The surface covered by the binder was acidic along one side and greasy along the other. It belonged to a TY-Chap domain-containing protein from an unclassified Nocardioides species, and the sequence shown may be only one domain of it. The binder was an antibody Fv, a paired heavy-chain and light-chain variable domain. Residues were numbered sequentially along each chain as printed.

Target: MGNGWQAFGHRLLRELSELPVGASLLVSEPDPEPSPAPARKWWQFTANRPRAVPGCYLQFQRWEEVVRAECVSGAYRVVSESAHAELMALGWSDPATQPARWGTDNYVYDADPDELEPLADLCVQSLELIGAKADAAWTWRVTGSA

Starting design: VH: QVQLQQSGPGLVKPSGTLSLTCAVSGASITRSNIWSWVRQSPGRGLEWIGGITSEGITYYSPSLKSRVTMSVDQPKNQFSLHLTSVTAADTAVYYCARLHAFYAYWGQGTLVTVSS VL: DIQLTQSPSSLSVSVGDRVTITCRASQAISKLVAWYQQKPGKAPKLLLYAVSKLKSGVPSRFSGSGSGTDFTLTISSLQPEDFATYYCQHNNLLIFFGGGTKVEIK

Backbone model:
């Protein structure tokens, strides 16, 4: 139902608007029924994403003049070729060709901090494309960093 | 806010090369964006020419692919367009742009005339 | 190769009129469809994205709809500042523009 995503998008916009410089936001769908763990790189044993999780998620890093968004990719769950193509068309960076210095295998999108409403809309559309459910028991975790 | 400032000559001879540069301010060109060129000929609509990522990945309009190259100069925070073998049909206003499904930023436009 | 055909190519209207502009794709496309307004001597300005979402600061008299091959932009009550040329756009790694619709004062 579009109303479920409308509420999610409104909350996402509020959370991003309130995110302090230096803080991060993780928005996670709970794991579905058990599935095989996807391949992981060694740095993914940190607190950011402590295990392979088949549920969908978004991560955000707030810097002074950039909000970096990440959307879970085929490194961690099945993303169809058509979903991948649509995510690329939305403007996400291709995980296969993005710089290693970004330190992630997720889709990346860098937004201006004053354009958060379109960013929230992008993220909602991206979650829909990869099969997330609006009525899932989403967890919303803000962590401070400096 | 992201701002795009264009530079380059406004007159090009037939069979020559059209060359334009776009300077980006308010954002690093190394961000996860695709940097585009669009043109608009007199009395015609907008035509996307192509785009380039900061890592040099290019996407070109099929109709122009054989004559277009684009490049990124990360230290100068700039990206450029080169269109070869120009004719009078290439006379247009050329824009650099950052185009996404959800955002659009445009340069000021440069009229390029192809004339003897 | 996707082609976007706008209609009409131009129209003459009065302030207060309802304006409807259509954009037809040569094949079914996703909802990554945007609408731009352009005034003479200026760069295009984004009005709507994702078929029907208003860009911040765009008046609510602008609306969009459609799916598949047929998309529309509607101005519910034309204002003097709305005389301009309107373009549809579709993004699929490549970018496609419609031919434009010039909205002129009658």
């Amino acid at each position: 139902m579009g109303n479920g995503w409308q509420a999610f998008g409104h909350r996402l916009l509020r959370e991003l608007s309130e995110l302090p410089v230096g803080a991060s936001l993780l928005v996670s769908e709970p794991d579905p029924e058990p599935s095989p763990a996807p391949a992981r790189k060694w740095w993914q044993f940190t607190a950011n994403r402590p295990r392979a999780v088949p549920g969908c998620y978004l991560q955000f890093q707030r810097w002074e003049e950039v909000v970096r968004a990440e959307c879970v990719s085929g490194a961690y769950r099945v993303v169809s070729e058509s979903a991948h193509a649509e995510l690329m068309a939305l403007g996400w960076s291709d995980p296969a060709t993005q710089p290693a210095r970004w330190g992630t295998d997720n889709y990346v999108y860098d937004a201006d901090p004053d354009e958060l409403e379109p960013l929230a809309d992008l993220c909602v559309q991206s979650l829909e494309l990869i099969g997330a459910k609006a009525d899932a028991a989403w967890t919303w975790r803000v962590t401070g960093s400096a | 806010q992201v701002q795009l400032q264009q530079s380059g000559p406004g007159l090009v001879k037939p069979s020559g090369t059209l060359s334009l540069t776009c300077a980006v301010s308010g954002a690093s060109i190394t961000r996860s964006n695709i940097w585009s060129w669009v043109r608009q000929s007199p009395g015609r609509g907008l035509e996307w020419i192509g785009g380039i990522t900061s890592e040099g990945i290019t996407y070109y309009s099929p109709s122009l692919k054989s004559r277009v190259t684009m490049s990124v100069d990360q230290p100068k925070n700039q990206f450029s367009l080169h269109l070869t073998s120009v004719t009078a049909a290439d006379t247009a206003v050329y824009y650099c742009a950052r185009l996404h499904a959800f955002y659009a930023y445009w340069g000021q436009g440069t009229l390029v005339t192809v004339s003897s | 190769d996707i082609q976007l055909t706008q209609s009409p190519s131009s129209l003459s209207v009065s302030v207060g009129d309802r304006v409807t502009i259509t954009c037809r794709a040569s094949q079914a496309i996703s909802k990554l469809v945007a609408w731009y307004q352009q005034k003479p001597g200026k760069a295009p300005k984004l009005l709507l994205y994702a078929v029907s979402k208003l860009k911040s600061g765009v008046p609510s008299r602008f609306s969009g709809s459609g799916s598949g091959t047929d998309f529309t932009l509607t101005i519910s009550s034309l204002q003097p500042e709305d005389f301009a040329t309107y373009y549809c756009q579709h993004n699929n790694l490549l970018i496609f523009f419609g031919g434009g619709t010039k909205v002129e004062i009658k």

The heavy chain lay mostly over the acidic side. Its Arg31 formed a salt bridge with target Asp112 and packed against Asp110, Ser32 packed on Trp102 and hydrogen-bonded to the backbone of Asp110, and Tyr105 hydrogen-bonded to Glu115. Glu55 rested on Pro99, His100 and Tyr103 on Tyr109, and Phe102 reached the greasy side at Leu90 and Leu122. The light chain placed Leu32 on Ala89 and Leu90, Leu93 on Met88, and Tyr49 against Asp121, with a hydrogen bond.

Every structure and every outcome reported here, whether a gain, a loss or no change, is a computational estimate, not a measurement. Whether any of these designs binds is unknown. Each mutant was compared with the best design so far, the template.

### Trial 1: heavy-chain Ser32Gly/Tyr103Phe and light-chain Tyr49Arg

The triple mutant heavy-chain Ser32Gly/Tyr103Phe with light-chain Tyr49Arg was expected to be a much weaker binder, and the template was kept. Ser32, in CDR-H1, had hydrogen-bonded to the Asp110 backbone, Tyr103, in CDR-H3, had packed on Tyr109 and Glu115, and light-chain Tyr49, a framework residue, had hydrogen-bonded to Asp121. None of the three replacements was placed reliably by the model. Glycine has no side chain with which to replace the serine's hydrogen bond, which may have contributed, but the trial could not divide the loss among the three substitutions.

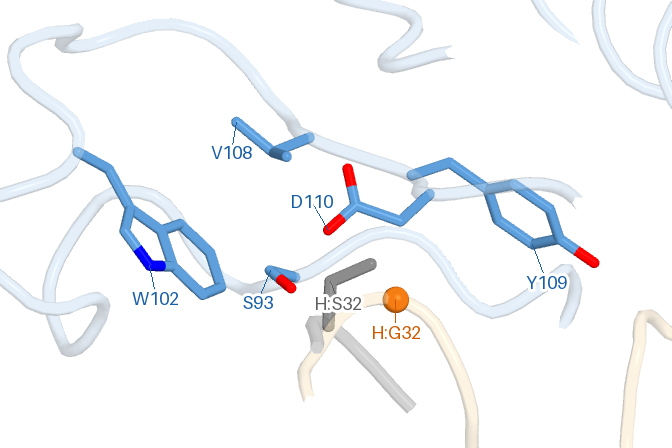
Close-up of heavy-chain Ser32Gly, with the old side chain in gray, the new one in orange, and target residues Trp102, Tyr109 and Asp110 among those in blue. Only one of the repeated predictions is pictured each time, with dashes for its possible hydrogen bonds; a bond that most other predictions lack is treated as absent in the text.

### Trial 2: heavy-chain Glu55Thr

The single substitution heavy-chain Glu55Thr was predicted to destabilize the complex severely, so the template again stood. Glu55, in CDR-H2, had packed on target Pro99. No dependable position was found for Thr55. Threonine is shorter and uncharged, and a likely reason is that it could not replace the reach or the negative charge of glutamate.

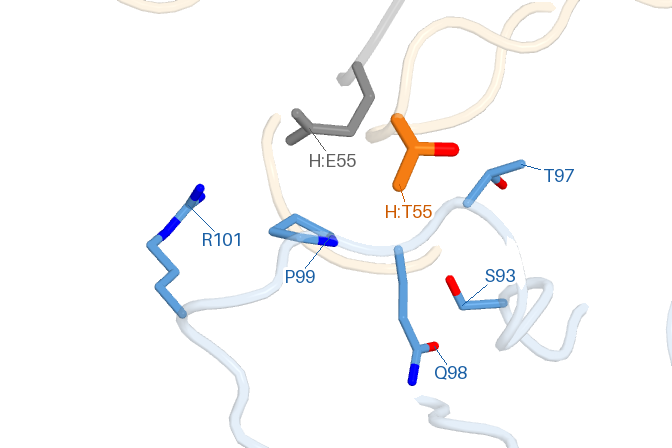
Close-up of heavy-chain Glu55Thr, with target residues Pro99 and Arg101 among those drawn.

### Trial 3: heavy-chain Arg31Ile/His100Asn and light-chain Ser56Arg

The mutant carrying heavy-chain Arg31Ile/His100Asn and light-chain Ser56Arg was favored by the calculation and became the new template. It gave up several contacts. Ile31 still packed on Asp112 but could not keep arginine's salt bridge, Asn100 made only slight contact with Tyr109 and Pro118, and light-chain Asn91 lost its hydrogen bond to the Ala89 backbone. In return, light-chain Arg56, in CDR-L2, formed a salt bridge with Glu117 where serine had made no lasting contact. That pairing of opposite charges is a plausible source of the gain, although the three substitutions were never separated.

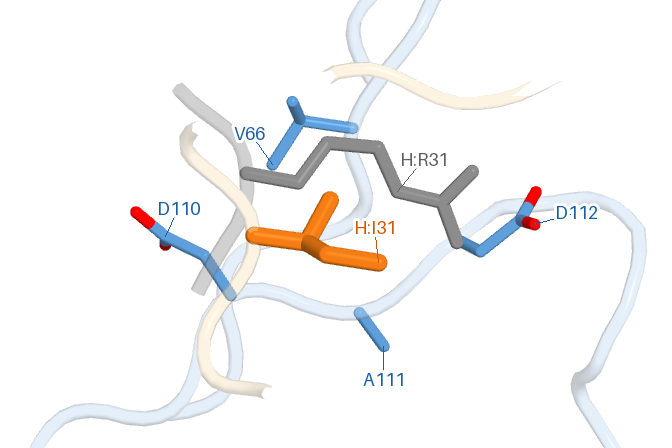
Close-up of heavy-chain Arg31Ile, the old binder laid onto the new pose, with target residues Val66, Asp110, Ala111 and Asp112 drawn.

### Trial 4: heavy-chain Ala104Phe and light-chain Ser30Asn

Combining heavy-chain Ala104Phe with light-chain Ser30Asn gave a mutant that was predicted to stabilize the complex, and both substitutions were carried forward. The contacts did not explain why. Residue 104, in CDR-H3, made no lasting contact with the target as alanine or as phenylalanine, and light-chain residue 30, in CDR-L1, stayed at the fringe near Glu86 in both forms. Elsewhere, heavy-chain Ala101 came to pack on Leu122, while light-chain Lys53 lost its packing on Asp121.

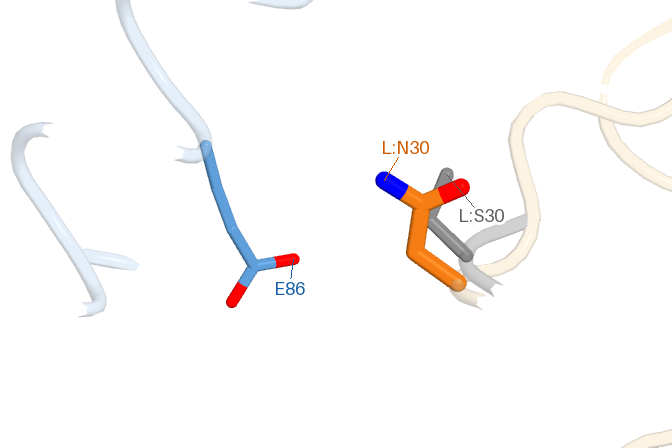
Close-up of light-chain Ser30Asn, with target residue Glu86 drawn.

### Trial 5: heavy-chain Tyr103Asp and light-chain Tyr49Ile/Arg56Met

Heavy-chain Tyr103Asp together with light-chain Tyr49Ile/Arg56Met was strongly disfavored by the calculation, and the template was retained. Before the change, Tyr103 had sat lightly near Glu115 and Pro118, Tyr49 had hydrogen-bonded to Asp121, and Arg56 had paired with Glu117. The model settled none of the new side chains. One substitution added negative charge, one removed positive charge and one removed a polar group, all facing acids; this probably explains the loss collectively, without singling out a culprit.

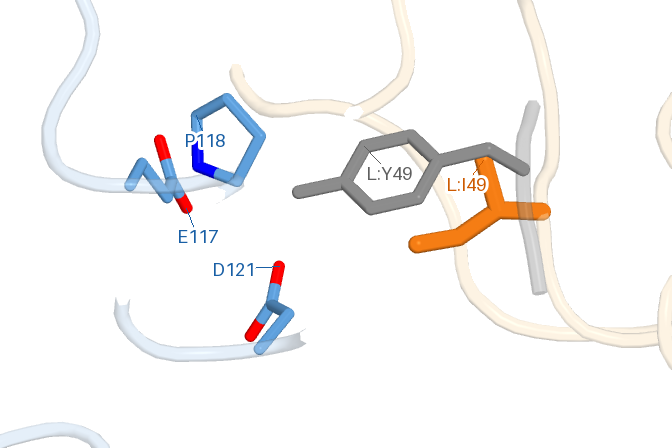
Close-up of light-chain Tyr49Ile, the mutant laid onto the template's pose, with target residues Glu117, Pro118 and Asp121 drawn.

### Trial 6: heavy-chain Asn33Tyr

Heavy-chain Asn33Tyr, made alone, was expected to be a stronger binder, and it became the template. Asn33, in CDR-H1, had only grazed target Tyr109. Tyr33 packed on Tyr109, Ala111 and Asp112, and hydrogen-bonded to both the Asp112 backbone and Glu115. Around it, Ile31 gained packing on Asp110, Arg98 packed on Asp112, and Asn100 hydrogen-bonded to Glu115. There were costs: Tyr105 lost its contacts with Glu115, and Phe102 left Leu90. The gain probably came from tyrosine's joining of a broad aromatic ring to a polar hydroxyl, which suited a surface mixing an aromatic residue with acids.

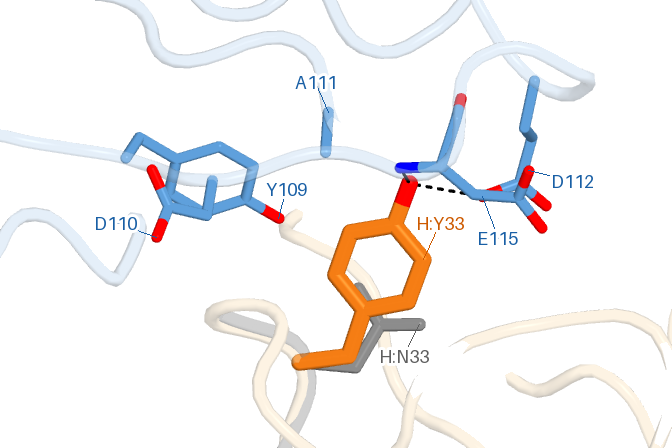
Close-up of heavy-chain Asn33Tyr, with target residues Tyr109, Asp110, Ala111, Asp112 and Glu115 drawn.

### Trial 7: heavy-chain Ser28His/Asn100Trp and light-chain Asn92Met

The mutant with heavy-chain Ser28His/Asn100Trp and light-chain Asn92Met was predicted to destabilize the complex by a wide margin, leaving the template unchanged. Ser28 and light-chain Asn92 had been peripheral, near Glu65 and Ala89 respectively, whereas Asn100, in CDR-H3, had hydrogen-bonded to Glu115. No replacement was positioned with any certainty. Tryptophan is far larger than asparagine and may not have fitted at position 100, but the other two substitutions could also have contributed.

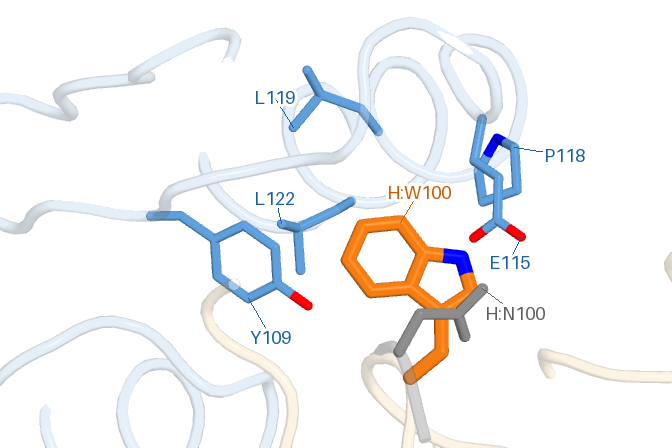
Close-up of heavy-chain Asn100Trp, with target residues Tyr109, Glu115, Pro118, Leu119 and Leu122 drawn.

### Trial 8: light-chain Ala50Gln

Light-chain Ala50Gln was expected to be a far weaker binder, and it was not adopted. Ala50, in CDR-L2, had lain close to Gln125 with little real contact. Gln50 did find a partner, packing on and hydrogen-bonding to Tyr109, but the whole binder shifted on the target. Heavy-chain Ile31 lost Asp110, Arg98 lost its packing on Asp112, and Asn100 lost its hydrogen bond to Glu115. The larger side chain probably gained its own contacts at the expense of better ones made by the heavy chain.

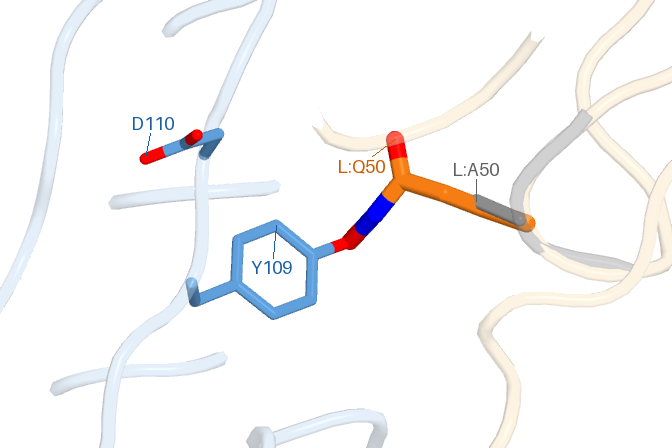
Close-up of light-chain Ala50Gln, the old binder laid onto the new pose, with target residues Tyr109 and Asp110 drawn.

### Trial 9: heavy-chain Asn100Arg and light-chain Leu32Ile/Asn92Ser

Heavy-chain Asn100Arg with light-chain Leu32Ile/Asn92Ser was heavily disfavored by the calculation, so the template did not change. Asn100 had hydrogen-bonded to Glu115 and light-chain Leu32 had packed on Leu90, while Asn92 had only skirted Ala89. The mutant's side chains could not be located securely. Arginine's positive charge might have been expected to suit Glu115, so its greater bulk is one possible objection; the contributions of the light-chain changes remained unknown.

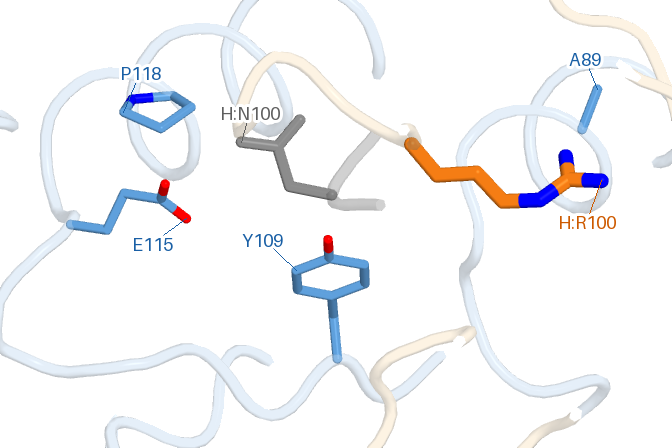
Close-up of heavy-chain Asn100Arg, the mutant laid onto the template's pose, with target residues Ala89, Tyr109, Glu115 and Pro118 drawn.

### Trial 10: light-chain Tyr49Phe

Light-chain Tyr49Phe was predicted to destabilize the complex greatly, and tyrosine was kept. This substitution removes a single hydroxyl and leaves the aromatic ring. Tyr49 had both packed on and hydrogen-bonded to Asp121; Phe49 had no trustworthy placement. The natural inference is that the hydroxyl mattered, because phenylalanine cannot offer Asp121 a hydrogen bond from its side chain.

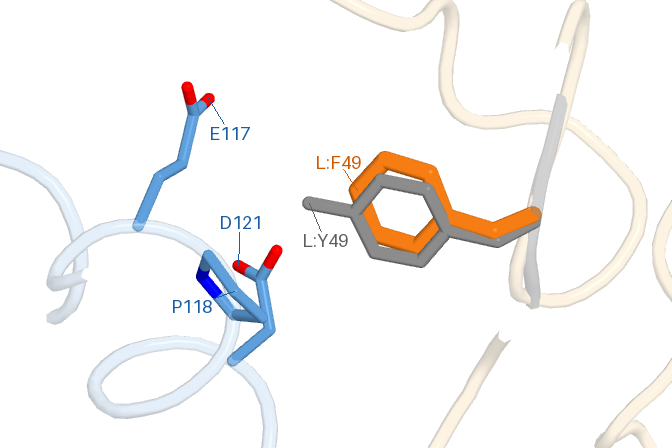
Close-up of light-chain Tyr49Phe, the mutant laid onto the template's pose, with target residues Glu117, Pro118 and Asp121 drawn.

### Trial 11: heavy-chain Ile31Thr/Tyr103Phe and light-chain Tyr49Leu

The triple mutant of heavy-chain Ile31Thr/Tyr103Phe and light-chain Tyr49Leu was expected to bind much more weakly, and the template held. The binder moved on the target. Thr31 lost the contacts that Ile31 had made with Asp110 and Asp112, and Phe103 lost Tyr103's packing on Pro118. Leu49 packed on Pro118 instead of bonding to Asp121. Tyr33 picked up the Asp110 backbone but lost its packing on Tyr109, and the backbone hydrogen bond between Ser32 and Asp110 broke. Leucine's inability to hydrogen-bond through its side chain may have played a part, though the combination hid each share.

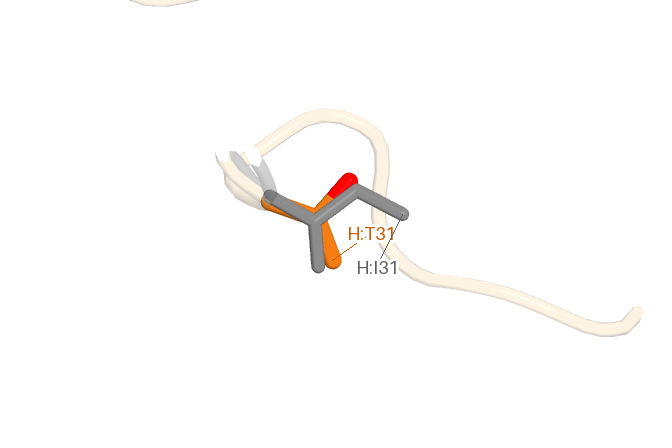
Close-up of heavy-chain Ile31Thr, the old binder laid onto the new pose, with no target residue close enough to be drawn.

### Trial 12: heavy-chain Arg98Ser and light-chain Ala50Ser

Heavy-chain Arg98Ser paired with light-chain Ala50Ser was strongly disfavored by the calculation and was set aside. Arg98, in CDR-H3, had formed salt bridges with both Asp112 and Glu115, while light-chain Ala50 had merely neared Gln125. Neither serine was modelled in a clear position. Losing a positive charge that faced two acids is the likelier cause, but the change at position 50 was not tested separately.

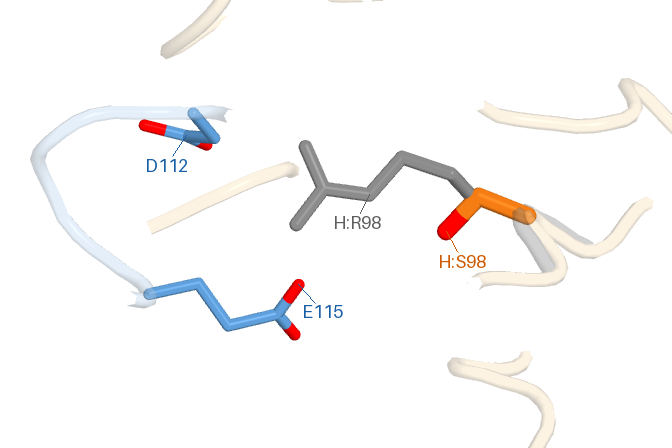
Close-up of heavy-chain Arg98Ser, the mutant laid onto the template's pose, with target residues Asp112 and Glu115 drawn.

### Trial 13: light-chain Tyr49Val

Light-chain Tyr49Val, a lone substitution, was expected to be a much weaker binder, and the template stayed in place. The contacts at stake were again the packing and hydrogen bond with Asp121. Val49 could not be placed with assurance. Valine lacks both the ring and the hydroxyl, so the result agreed with the idea that tyrosine's hydroxyl was needed opposite Asp121.

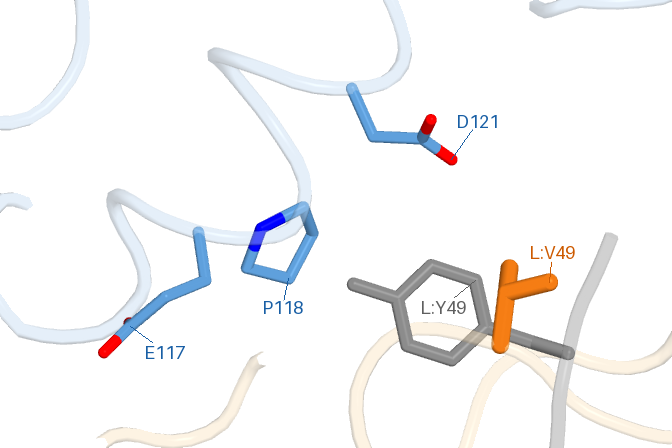
Close-up of light-chain Tyr49Val, with target residues Glu117, Pro118 and Asp121 drawn.

### Trial 14: heavy-chain Tyr103Arg

Heavy-chain Tyr103Arg was predicted to destabilize the complex markedly, and it was not carried forward. Tyr103 had packed on Pro118; Arg103 had no well-defined position. Acids lay nearby, so added positive charge might have seemed welcome, but it did not compensate in the calculation. Loss of the aromatic ring against proline is a likely explanation.

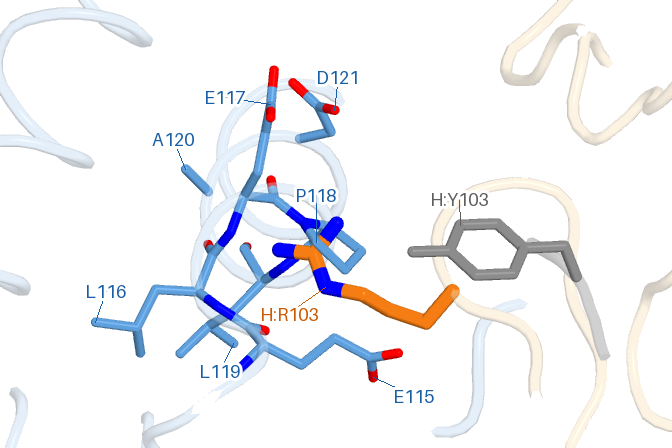
Close-up of heavy-chain Tyr103Arg, the mutant laid onto the template's pose, with target residues Glu115, Glu117, Pro118 and Asp121 among those drawn.

### Trial 15: heavy-chain Ala27Glu/Tyr33Phe

The double mutant heavy-chain Ala27Glu/Tyr33Phe was expected to be a far weaker binder, and the template was kept. Ala27 had sat at the margin near Asp112, and Tyr33 had hydrogen-bonded to the Asp112 backbone and to Glu115. Neither new side chain was resolved with confidence. Glutamate brought negative charge towards an acid and phenylalanine lacked the hydroxyl; either could have been responsible, or both.

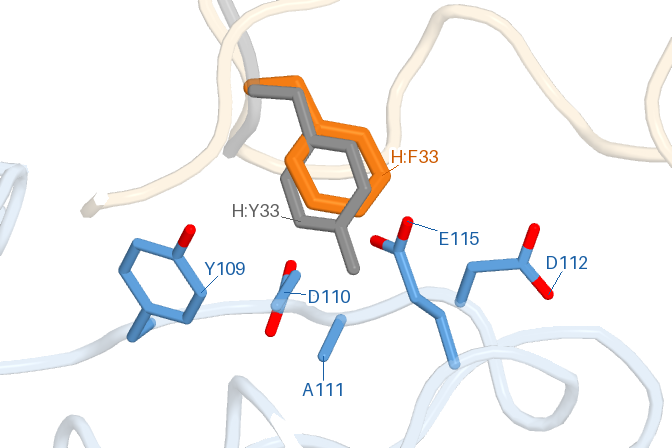
Close-up of heavy-chain Tyr33Phe, the mutant laid onto the template's pose, with target residues Tyr109, Asp110, Ala111, Asp112 and Glu115 drawn.

### The final design

The best design was the template from trial 6. It combined heavy-chain Arg31Ile/Asn33Tyr/His100Asn/Ala104Phe with light-chain Ser30Asn/Ser56Arg, and was predicted to bind far more strongly than the start.

Final design: VH: QVQLQQSGPGLVKPSGTLSLTCAVSGASITISYIWSWVRQSPGRGLEWIGGITSEGITYYSPSLKSRVTMSVDQPKNQFSLHLTSVTAADTAVYYCARLNAFYFYWGQGTLVTVSS VL: DIQLTQSPSSLSVSVGDRVTITCRASQAINKLVAWYQQKPGKAPKLLLYAVSKLKRGVPSRFSGSGSGTDFTLTISSLQPEDFATYYCQHNNLLIFFGGGTKVEIK

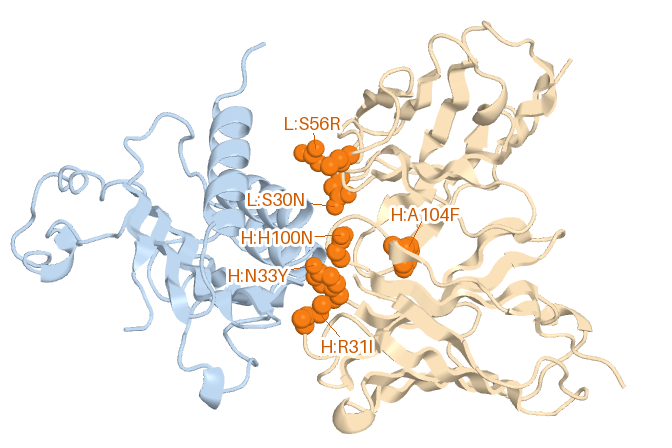
The whole final complex, with the target in pale blue, the binder in pale orange, and the side chains that differ from the start as orange spheres.

### What this target wants from a binder

The predictions favored meeting the acidic side with hydroxyl groups and well-placed positive charge. Heavy-chain position 33 wanted tyrosine, which improved on asparagine by itself; phenylalanine failed there only in company with Ala27Glu. Light-chain position 49 gave the firmest lesson: phenylalanine and valine each failed alone, and arginine, isoleucine and leucine failed in combinations, so tyrosine should be kept opposite Asp121. Heavy-chain Arg98 appeared valuable for its salt bridges with Asp112 and Glu115, though its replacement was tested only alongside another change.

Positive charge was not welcome everywhere. Heavy-chain position 103 favored tyrosine on Pro118 over arginine; whether phenylalanine would serve was never isolated. Heavy-chain Glu55 should stay, since threonine failed alone and the final model paired the glutamate with Arg101, a rare basic spot at this site. At heavy-chain position 100, asparagine was the safer choice, with larger residues doubtful. Light-chain position 50 favored small alanine over glutamine.

Greasy contacts completed the interface, with heavy-chain Phe102 on Pro118 and Leu122, and light-chain Leu32 and Leu93 on Leu90 and Ala89. The predictions advised against removing hydroxyls that bond to the acids, or introducing bulk that shifts the binder, even when the new side chain finds contacts of its own. Adding negative charge near the acids also looked unwise, though it was tried only in combinations.